Designing a nanobody against a Novispirillum itersonii cupin

The surface this nanobody covers is a patch of loops and strands, mixing charged and hydrophobic side chains, on a quercetin dioxygenase-like cupin family protein from Novispirillum itersonii.

Target sequence: MAINLISLAHTLPKEWQGHRAGSLEGTALKLFRMEGTALPEECHPDYTEIFIVLEGEMHLVVNGETETLRAGDMRHIPPSTPHSVLAGSRGVLMILDNEPA

Starting nanobody: QVQLQESGGGLVQTGGSLRLSCKASGRTSDIYSMAWSRQAPGKQREFVASIRWSGSYLYYSGSVKGRFTVSRDNAKETVYLQMNDLKPEDSAVYYCAAGTSMSPGGVDEDDAYWGRGTQVTVSS

The predicted pose of the binder on its target:
Amino acid sequence: MAINLISLAHTLPKEWQGHRAGSLEGTALKLFRMEGTALPEECHPDYTEIFIVLEGEMHLVVNGETETLRAGDMRHIPPSTPHSVLAGSRGVLMILDNEPA
Amino acid sequence: QVQLQESGGGLVQTGGSLRLSCKASGRTSDIYSMAWSRQAPGKQREFVASIRWSGSYLYYSGSVKGRFTVSRDNAKETVYLQMNDLKPEDSAVYYCAAGTSMSPGGVDEDDAYWGRGTQVTVSS
Repeated sequence: MAINLISLAHTLPKEWQGHRAGSLEGTALKLFRMEGTALPEECHPDYTEIFIVLEGEMHLVVNGETETLRAGDMRHIPPSTPHSVLAGSRGVLMILDNEPA
Repeated sequence: QVQLQESGGGLVQTGGSLRLSCKASGRTSDIYSMAWSRQAPGKQREFVASIRWSGSYLYYSGSVKGRFTVSRDNAKETVYLQMNDLKPEDSAVYYCAAGTSMSPGGVDEDDAYWGRGTQVTVSS
């Protein structure tokens, strides 16, 4: 059965509350809604993340440099790469990572 | 619900070390992530470190990276904050928080369970 991820994200109860929409061989597909709240800088020494904007736009800081990602854009975040999300980001974000369950 | 109790605070000299503990009780199976935050007088509370309840992921703020270590004792349902090379600017009330929802960073503070805090004072 096909799943529309954008529709699913809009059913989530709260901004930045994640939903595991699926997994593949230890990689989790995590879905989030963005409603303008910033996220603080974080850095993951042990794994890669892939950010995919499905709707709207995200103002992402990577290694101190601001990038705006729009629907359809993908950004690879290598291990040990500082990143944060600026206020004003809105829409639907999918994160792929290999965080253990 | 989840109840949290911090311990291990106190007075220490610059360059010294302390180990904070946070004991979780209640519905601890609901916990996704644990975090330490701190608040100095007249300042906003700031994130310090976090760990997944599984113990598999560790996050640190830039101000404490390399000096502080967060860890978990599965058998005791306890999270620790080992603080080394303490500086006067580390003086604050340290709070433990537990989140039960998935968050891309440590703990979603708006939906977290919070401890009462433990005072750390670093003298020069």

All structures and outcomes here are computed, and no binding has been measured. Residues are numbered sequentially along each chain, not by an antibody scheme. Every swap is in the binder. Each variant is built on and compared with the current lead, initially the starting nanobody, and its swaps carry forward only if it takes over.

Variant 1. What happens with Ser56 to Met and Tyr57 to Arg in the CDR2 loop, plus Ser103 to Trp and Pro104 to Ile in CDR3? Prediction: A large gain makes this the current lead. Arg57, unlike the tyrosine, engages target Tyr47, Asn98 and Glu99 and forms a salt bridge with Asp97. Where serine only grazes target Trp16, Trp103 lies along Lys14 through Gln17. Ile104 keeps proline's hydrophobic contacts and adds a backbone hydrogen bond with target Trp16, plausibly using the amide hydrogen that proline lacks. Met56 finds no lasting partner. The pose shifts, and no single swap can take the credit.

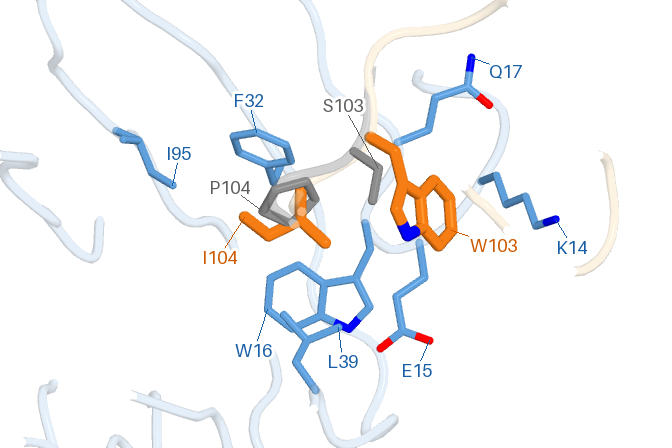
Pro104 to Ile and Ser103 to Trp beside target Trp16, Gln17 and Phe32, with old side chains gray, new ones orange and target residues blue. Only one of the repeated predictions is pictured each time, with dashes for its possible hydrogen bonds; some don't hold up in repeat predictions, and the text doesn't count them.

Variant 2. How do Arg57 to Phe and Ser101 to Val fare? Prediction: The variant outperforms the current lead in silico and replaces it. Phe57 gives up arginine's salt bridge and hydrogen bonds but rests against target Tyr47, Asp97, Asn98 and Glu99. Removing a positive charge near target Lys30 may help. Val101, like serine, contacts target Gln17.

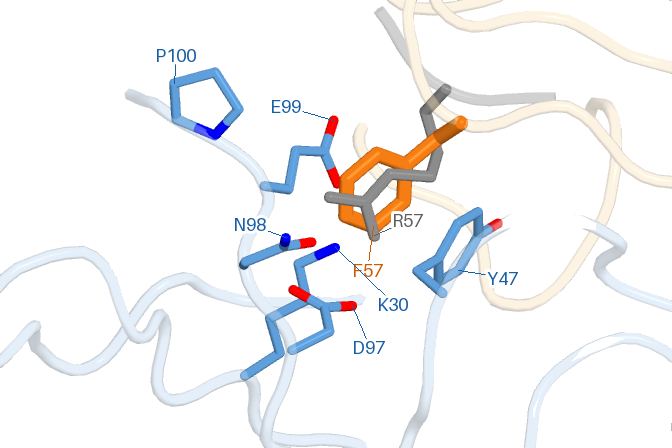
Arg57 to Phe among target Lys30, Tyr47, Asp97 and Glu99.

Variant 3. What about Met56 to Gly, Leu58 to Ile and Asp108 to Tyr? Prediction: It scores far below the current lead. Gly56 loses the contact that methionine now makes with target Pro100, while position 58 stays loosely engaged. Tyr108 touches target Lys14 but cannot replace aspartate's salt bridge, a likely cost.

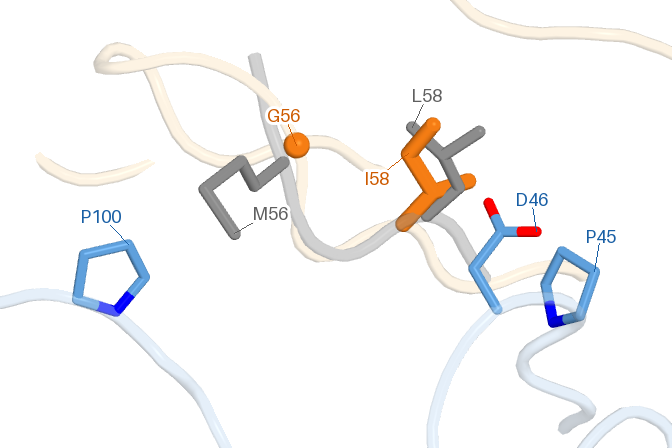
Leu58 to Ile and Met56 to Gly near target Pro45, Asp46 and Pro100.

Variant 4. What follows from Met56 to Ser and Trp103 to Ile? Prediction: A large loss, with no reliable placement of the binder. In the current lead, Met56 meets target Pro100, and Trp103 spans target Lys14, Trp16 and Gln17. Isoleucine may be too small to cover that stretch.

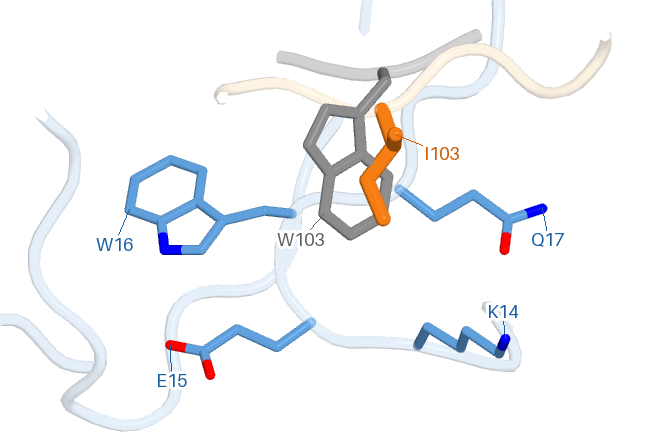
Trp103 to Ile beside target Lys14 through Gln17.

Variant 5. What do Gly55 to Ser, Leu58 to Tyr and Gly99 to Asp do? Prediction: Modelled binding is stronger, and all three carry forward. Ser55 adds a hydrogen bond to target Glu99 and contact with Pro100. Where leucine merely brushes the surface, Tyr58 lies against target Pro45 and hydrogen-bonds to Asp46, a site that seems to suit a ring with a polar tip. Binder Asp99, like the glycine, has no steady partner.

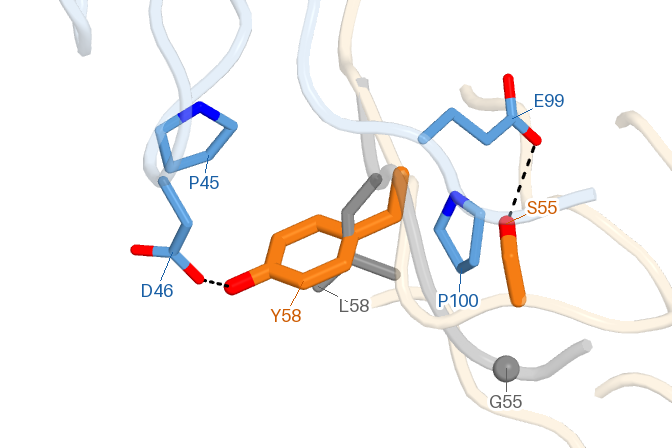
Leu58 to Tyr and Gly55 to Ser with target Pro45, Asp46, Glu99 and Pro100.

Variant 6. How does Tyr59 to Glu with Ile104 to Leu compare? Prediction: It underperforms heavily in silico. Tyr59 rests on target Glu42 and His44, whereas Glu59 loses the histidine and puts a negative charge beside Glu42, probably causing repulsion. Leu104 adds contact with target Ile95, but the pose shifts and binder Phe57 leaves target Asp97 through Glu99.

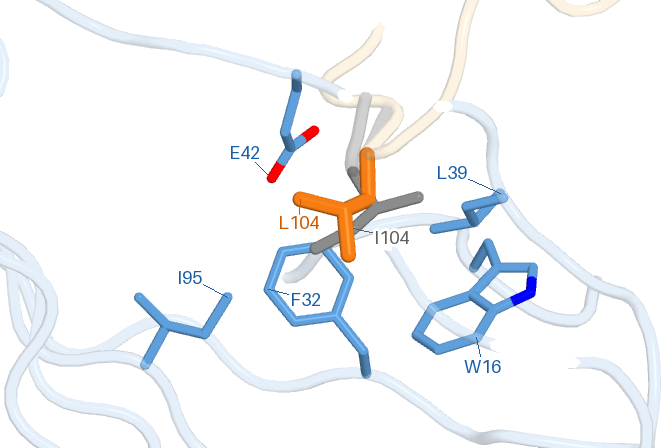
Ile104 to Leu among target Trp16, Phe32, Leu39 and Ile95.

Variant 7. What comes of Arg52 to Pro and Val101 to Leu? Prediction: Expected binding is much weaker, and the docking is uncertain. Proline cannot keep arginine's salt bridge with target Glu99 and may distort CDR2. Any effect of enlarging Val101, which sits on target Gln17, cannot be separated out.

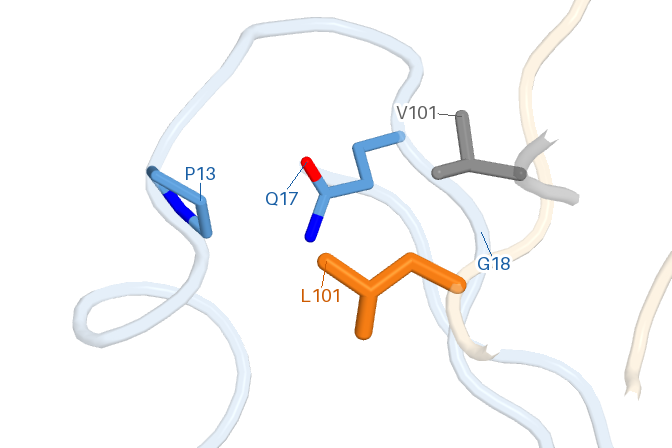
Val101 to Leu near target Pro13, Gln17 and Gly18.

Variant 8. What about Tyr58 to Leu and Trp103 to Val? Prediction: The pair scores far below the current lead, yielding no dependable complex. Both swaps remove aromatic rings, one from target Pro45 and Asp46, the other from target Lys14, Trp16 and Gln17. Smaller side chains probably cover these loops less well.

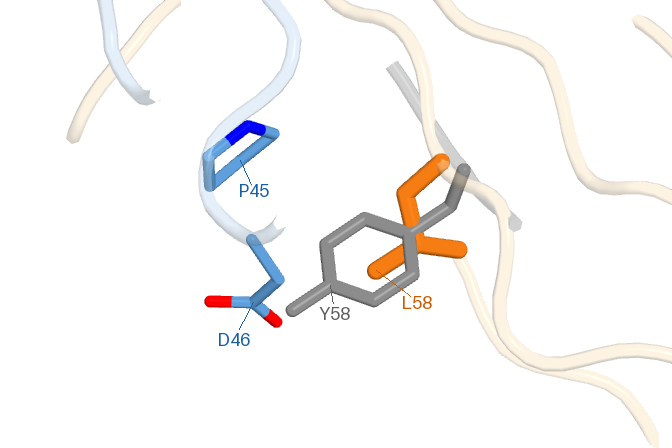
Tyr58 to Leu by target Pro45 and Asp46, overlaid on the earlier design's pose.

Variant 9. How do Ser54 to Arg and Ile104 to Leu fare? Prediction: A gain, and the variant becomes the current lead. Leu104 keeps the backbone bond and the packing against target Trp16, Phe32 and Leu39, and also reaches Ile95. Position 54 makes no stable contact before or after, so leucine's shape is the likelier explanation. This also points to Glu59 as the trouble in variant 6.

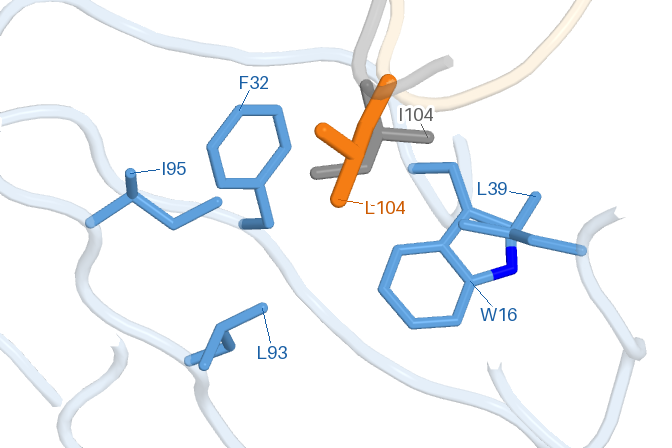
Ile104 to Leu with target Trp16, Phe32, Leu39, Leu93 and Ile95.

Variant 10. What results from Phe57 to Ile, Gly105 to Phe, Gly106 to Leu and Asp110 to Trp? Prediction: Computed binding is far weaker, with no settled pose. The ring lying against target Tyr47 is gone, and three CDR3 residues that only skim the target become bulky, possibly crowding the loop.

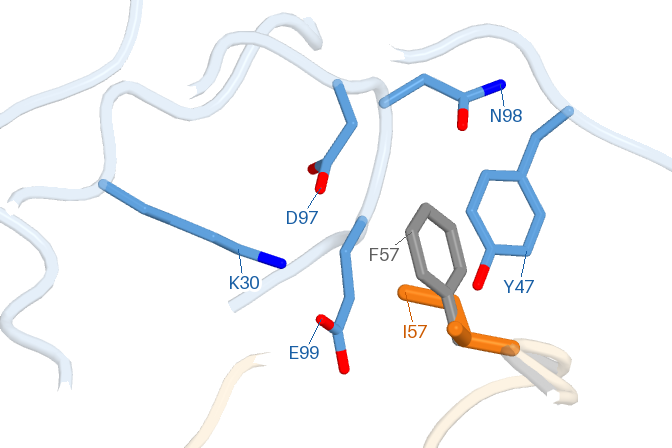
Phe57 to Ile near target Tyr47 and Asp97 through Glu99, overlaid on the earlier design's pose.

Variant 11. What happens with Phe57 to Tyr, Tyr58 to Val, Leu104 to Glu and Gly106 to Arg? Prediction: A large loss, and the binder's position is unclear. Glu104 would bring a charge into the target's hydrophobic pocket around Phe32, while Val58 cannot make tyrosine's hydrogen bond to target Asp46. The other swaps may also contribute.

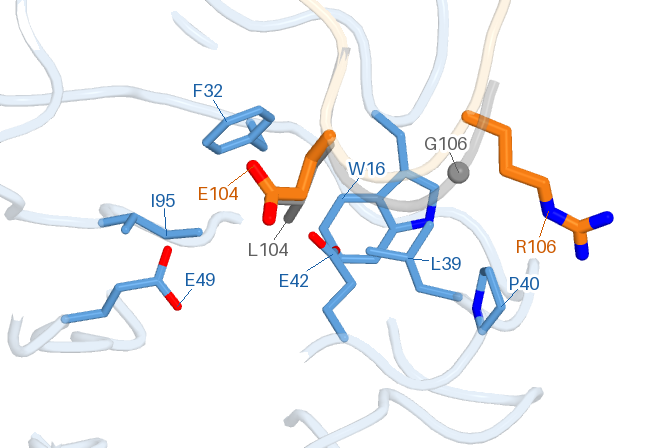
Leu104 to Glu and Gly106 to Arg near target Trp16, Phe32, Pro40 and Glu42.

Variant 12. How does Tyr58 to Arg with Gly105 to Ile compare? Prediction: It scores far lower. Ile105 gains packing against target Trp16 and Leu39, but Arg58 loses tyrosine's hold on target Pro45, Asp46 and Tyr47. Binder Phe57 and Leu104 also shed contacts, and the losses appear to outweigh the addition.

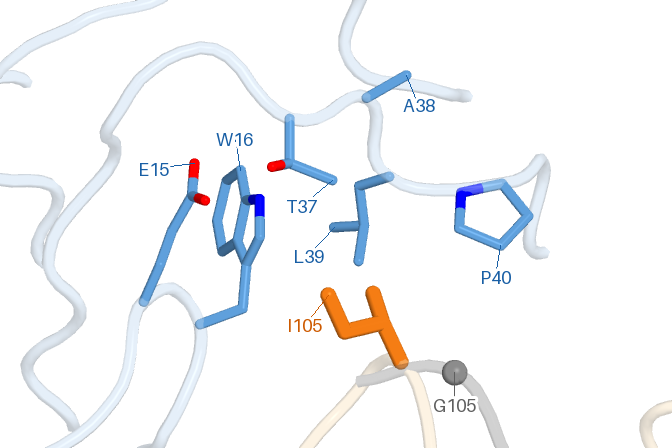
Gly105 to Ile beside target Trp16 and Leu39, with the old binder overlaid on the new pose.

Variant 13. What do Arg52 to Ser, Leu104 to Phe and Asp111 to Asn do? Prediction: They underperform by a wide margin in silico, leaving no trustworthy structure. The charges that pair with target Glu99 and Lys14 disappear, and phenylalanine may fit leucine's pocket poorly.

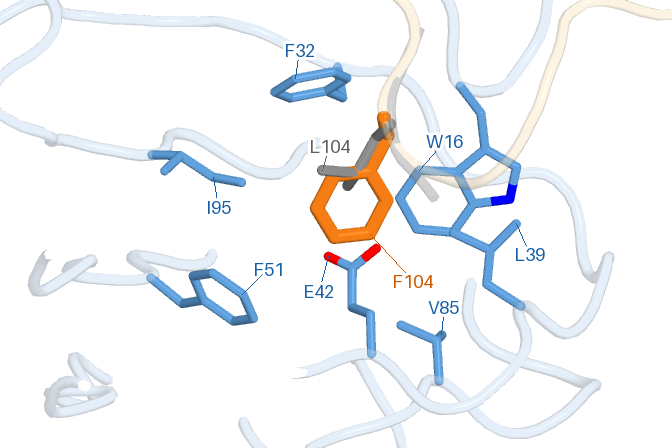
Leu104 to Phe among target Trp16, Phe32, Phe51 and Ile95.

Variant 14. What about Tyr58 to Gln, Leu104 to Gly and Asp110 to Leu? Prediction: Modelled binding is much weaker, and the pose is unresolved. Glycine has no side chain to fill the pocket, and glutamine offers target Pro45 no ring. Both probably matter more than losing Asp110, which only grazes target Lys14.

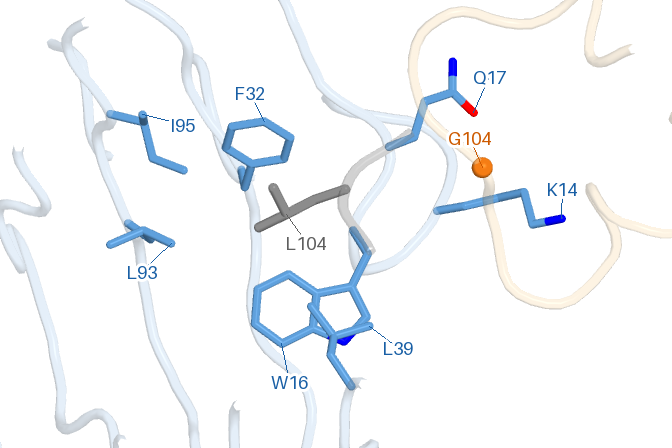
Leu104 to Gly near target Trp16, Phe32 and Leu39, overlaid on the earlier design's pose.

Variant 15. What follows from Met102 to Glu, Trp103 to Val and Gly106 to Leu? Prediction: A large loss. Glu102 trades methionine's packing against target Gly18, Lys30 and Phe32 for a salt bridge with Arg20, but sits near the like-charged target Glu99. Val103 retains only target Gln17, Leu106 has no steady partner, and the pose shifts. One new charge pair seems poor compensation.

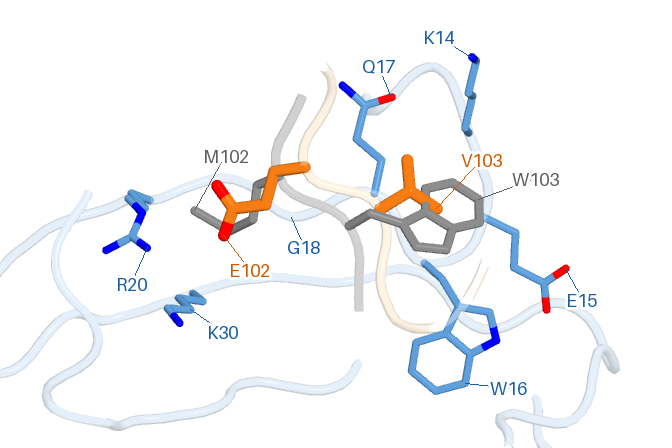
Met102 to Glu and Trp103 to Val with target Trp16, Gln17, Arg20 and Lys30.

Variant 16. How do Ser55 to Arg, Phe57 to Arg, Tyr58 to Ile and Leu104 to Asp fare? Prediction: The variant scores far below the current lead and cannot be placed with confidence. Plausible costs include a positive charge returning near target Lys30, the lost hydrogen bond to target Asp46, and an acid in the hydrophobic pocket.

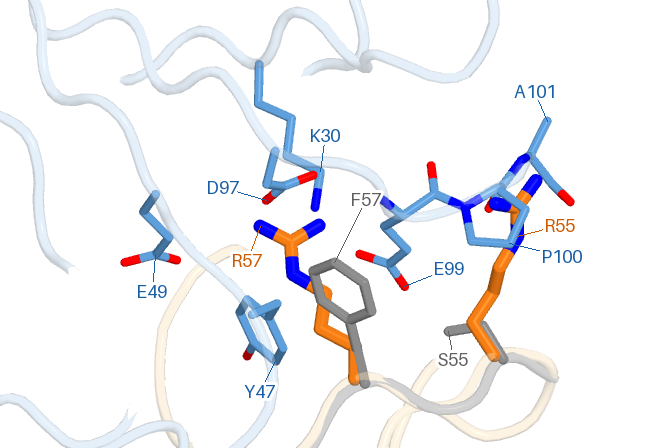
Phe57 to Arg and Ser55 to Arg near target Lys30, Asp97 and Glu99, overlaid on the earlier design's pose.

The best design overall is variant 9, a large predicted gain over the start, with a confidently modelled interface. It accumulates the swaps of variants 1, 2, 5 and 9.

Final sequence: QVQLQESGGGLVQTGGSLRLSCKASGRTSDIYSMAWSRQAPGKQREFVASIRWRSMFYYYSGSVKGRFTVSRDNAKETVYLQMNDLKPEDSAVYYCAADTVMWLGGVDEDDAYWGRGTQVTVSS

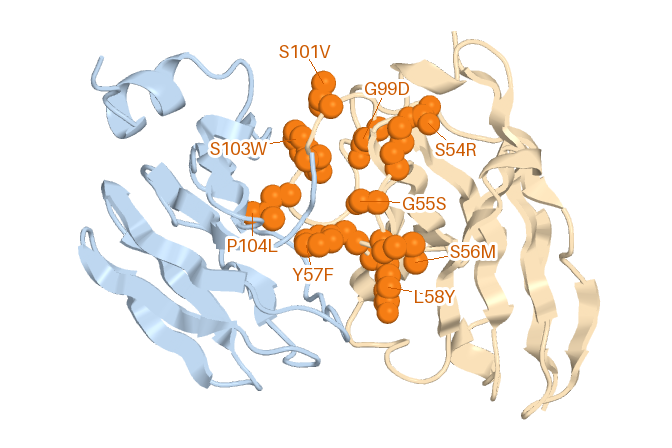
The final complex, with the target pale blue, the binder pale orange and side chains that differ from the start as orange spheres.

What does this target want from a binder? In CDR3, the predictions favor leucine at 104 against target Trp16, Phe32, Leu39 and Ile95, a broad tryptophan at 103, and nonpolar Met102 and Val101. Backbone hydrogen bonds tie this segment to target Trp16 and Gly18, while binder Asp108 and Asp111 pair with target Lys14.

In CDR2, they favor positive Arg52 and small, polar Ser55 facing target Glu99, with aromatic Phe57, Tyr58 and Tyr59 along the target loop from Glu42 to Tyr47. The binder's framework extends that contact through Tyr60 and Lys65.

Because swaps always come in groups, lessons about single positions remain inferences. The predictions argue against acids at binder positions 59, 102 and 104, removing the charges at 52, 108 and 111, adding bulk at Gly105 and Gly106, and giving up the rings at 57, 58 and 103.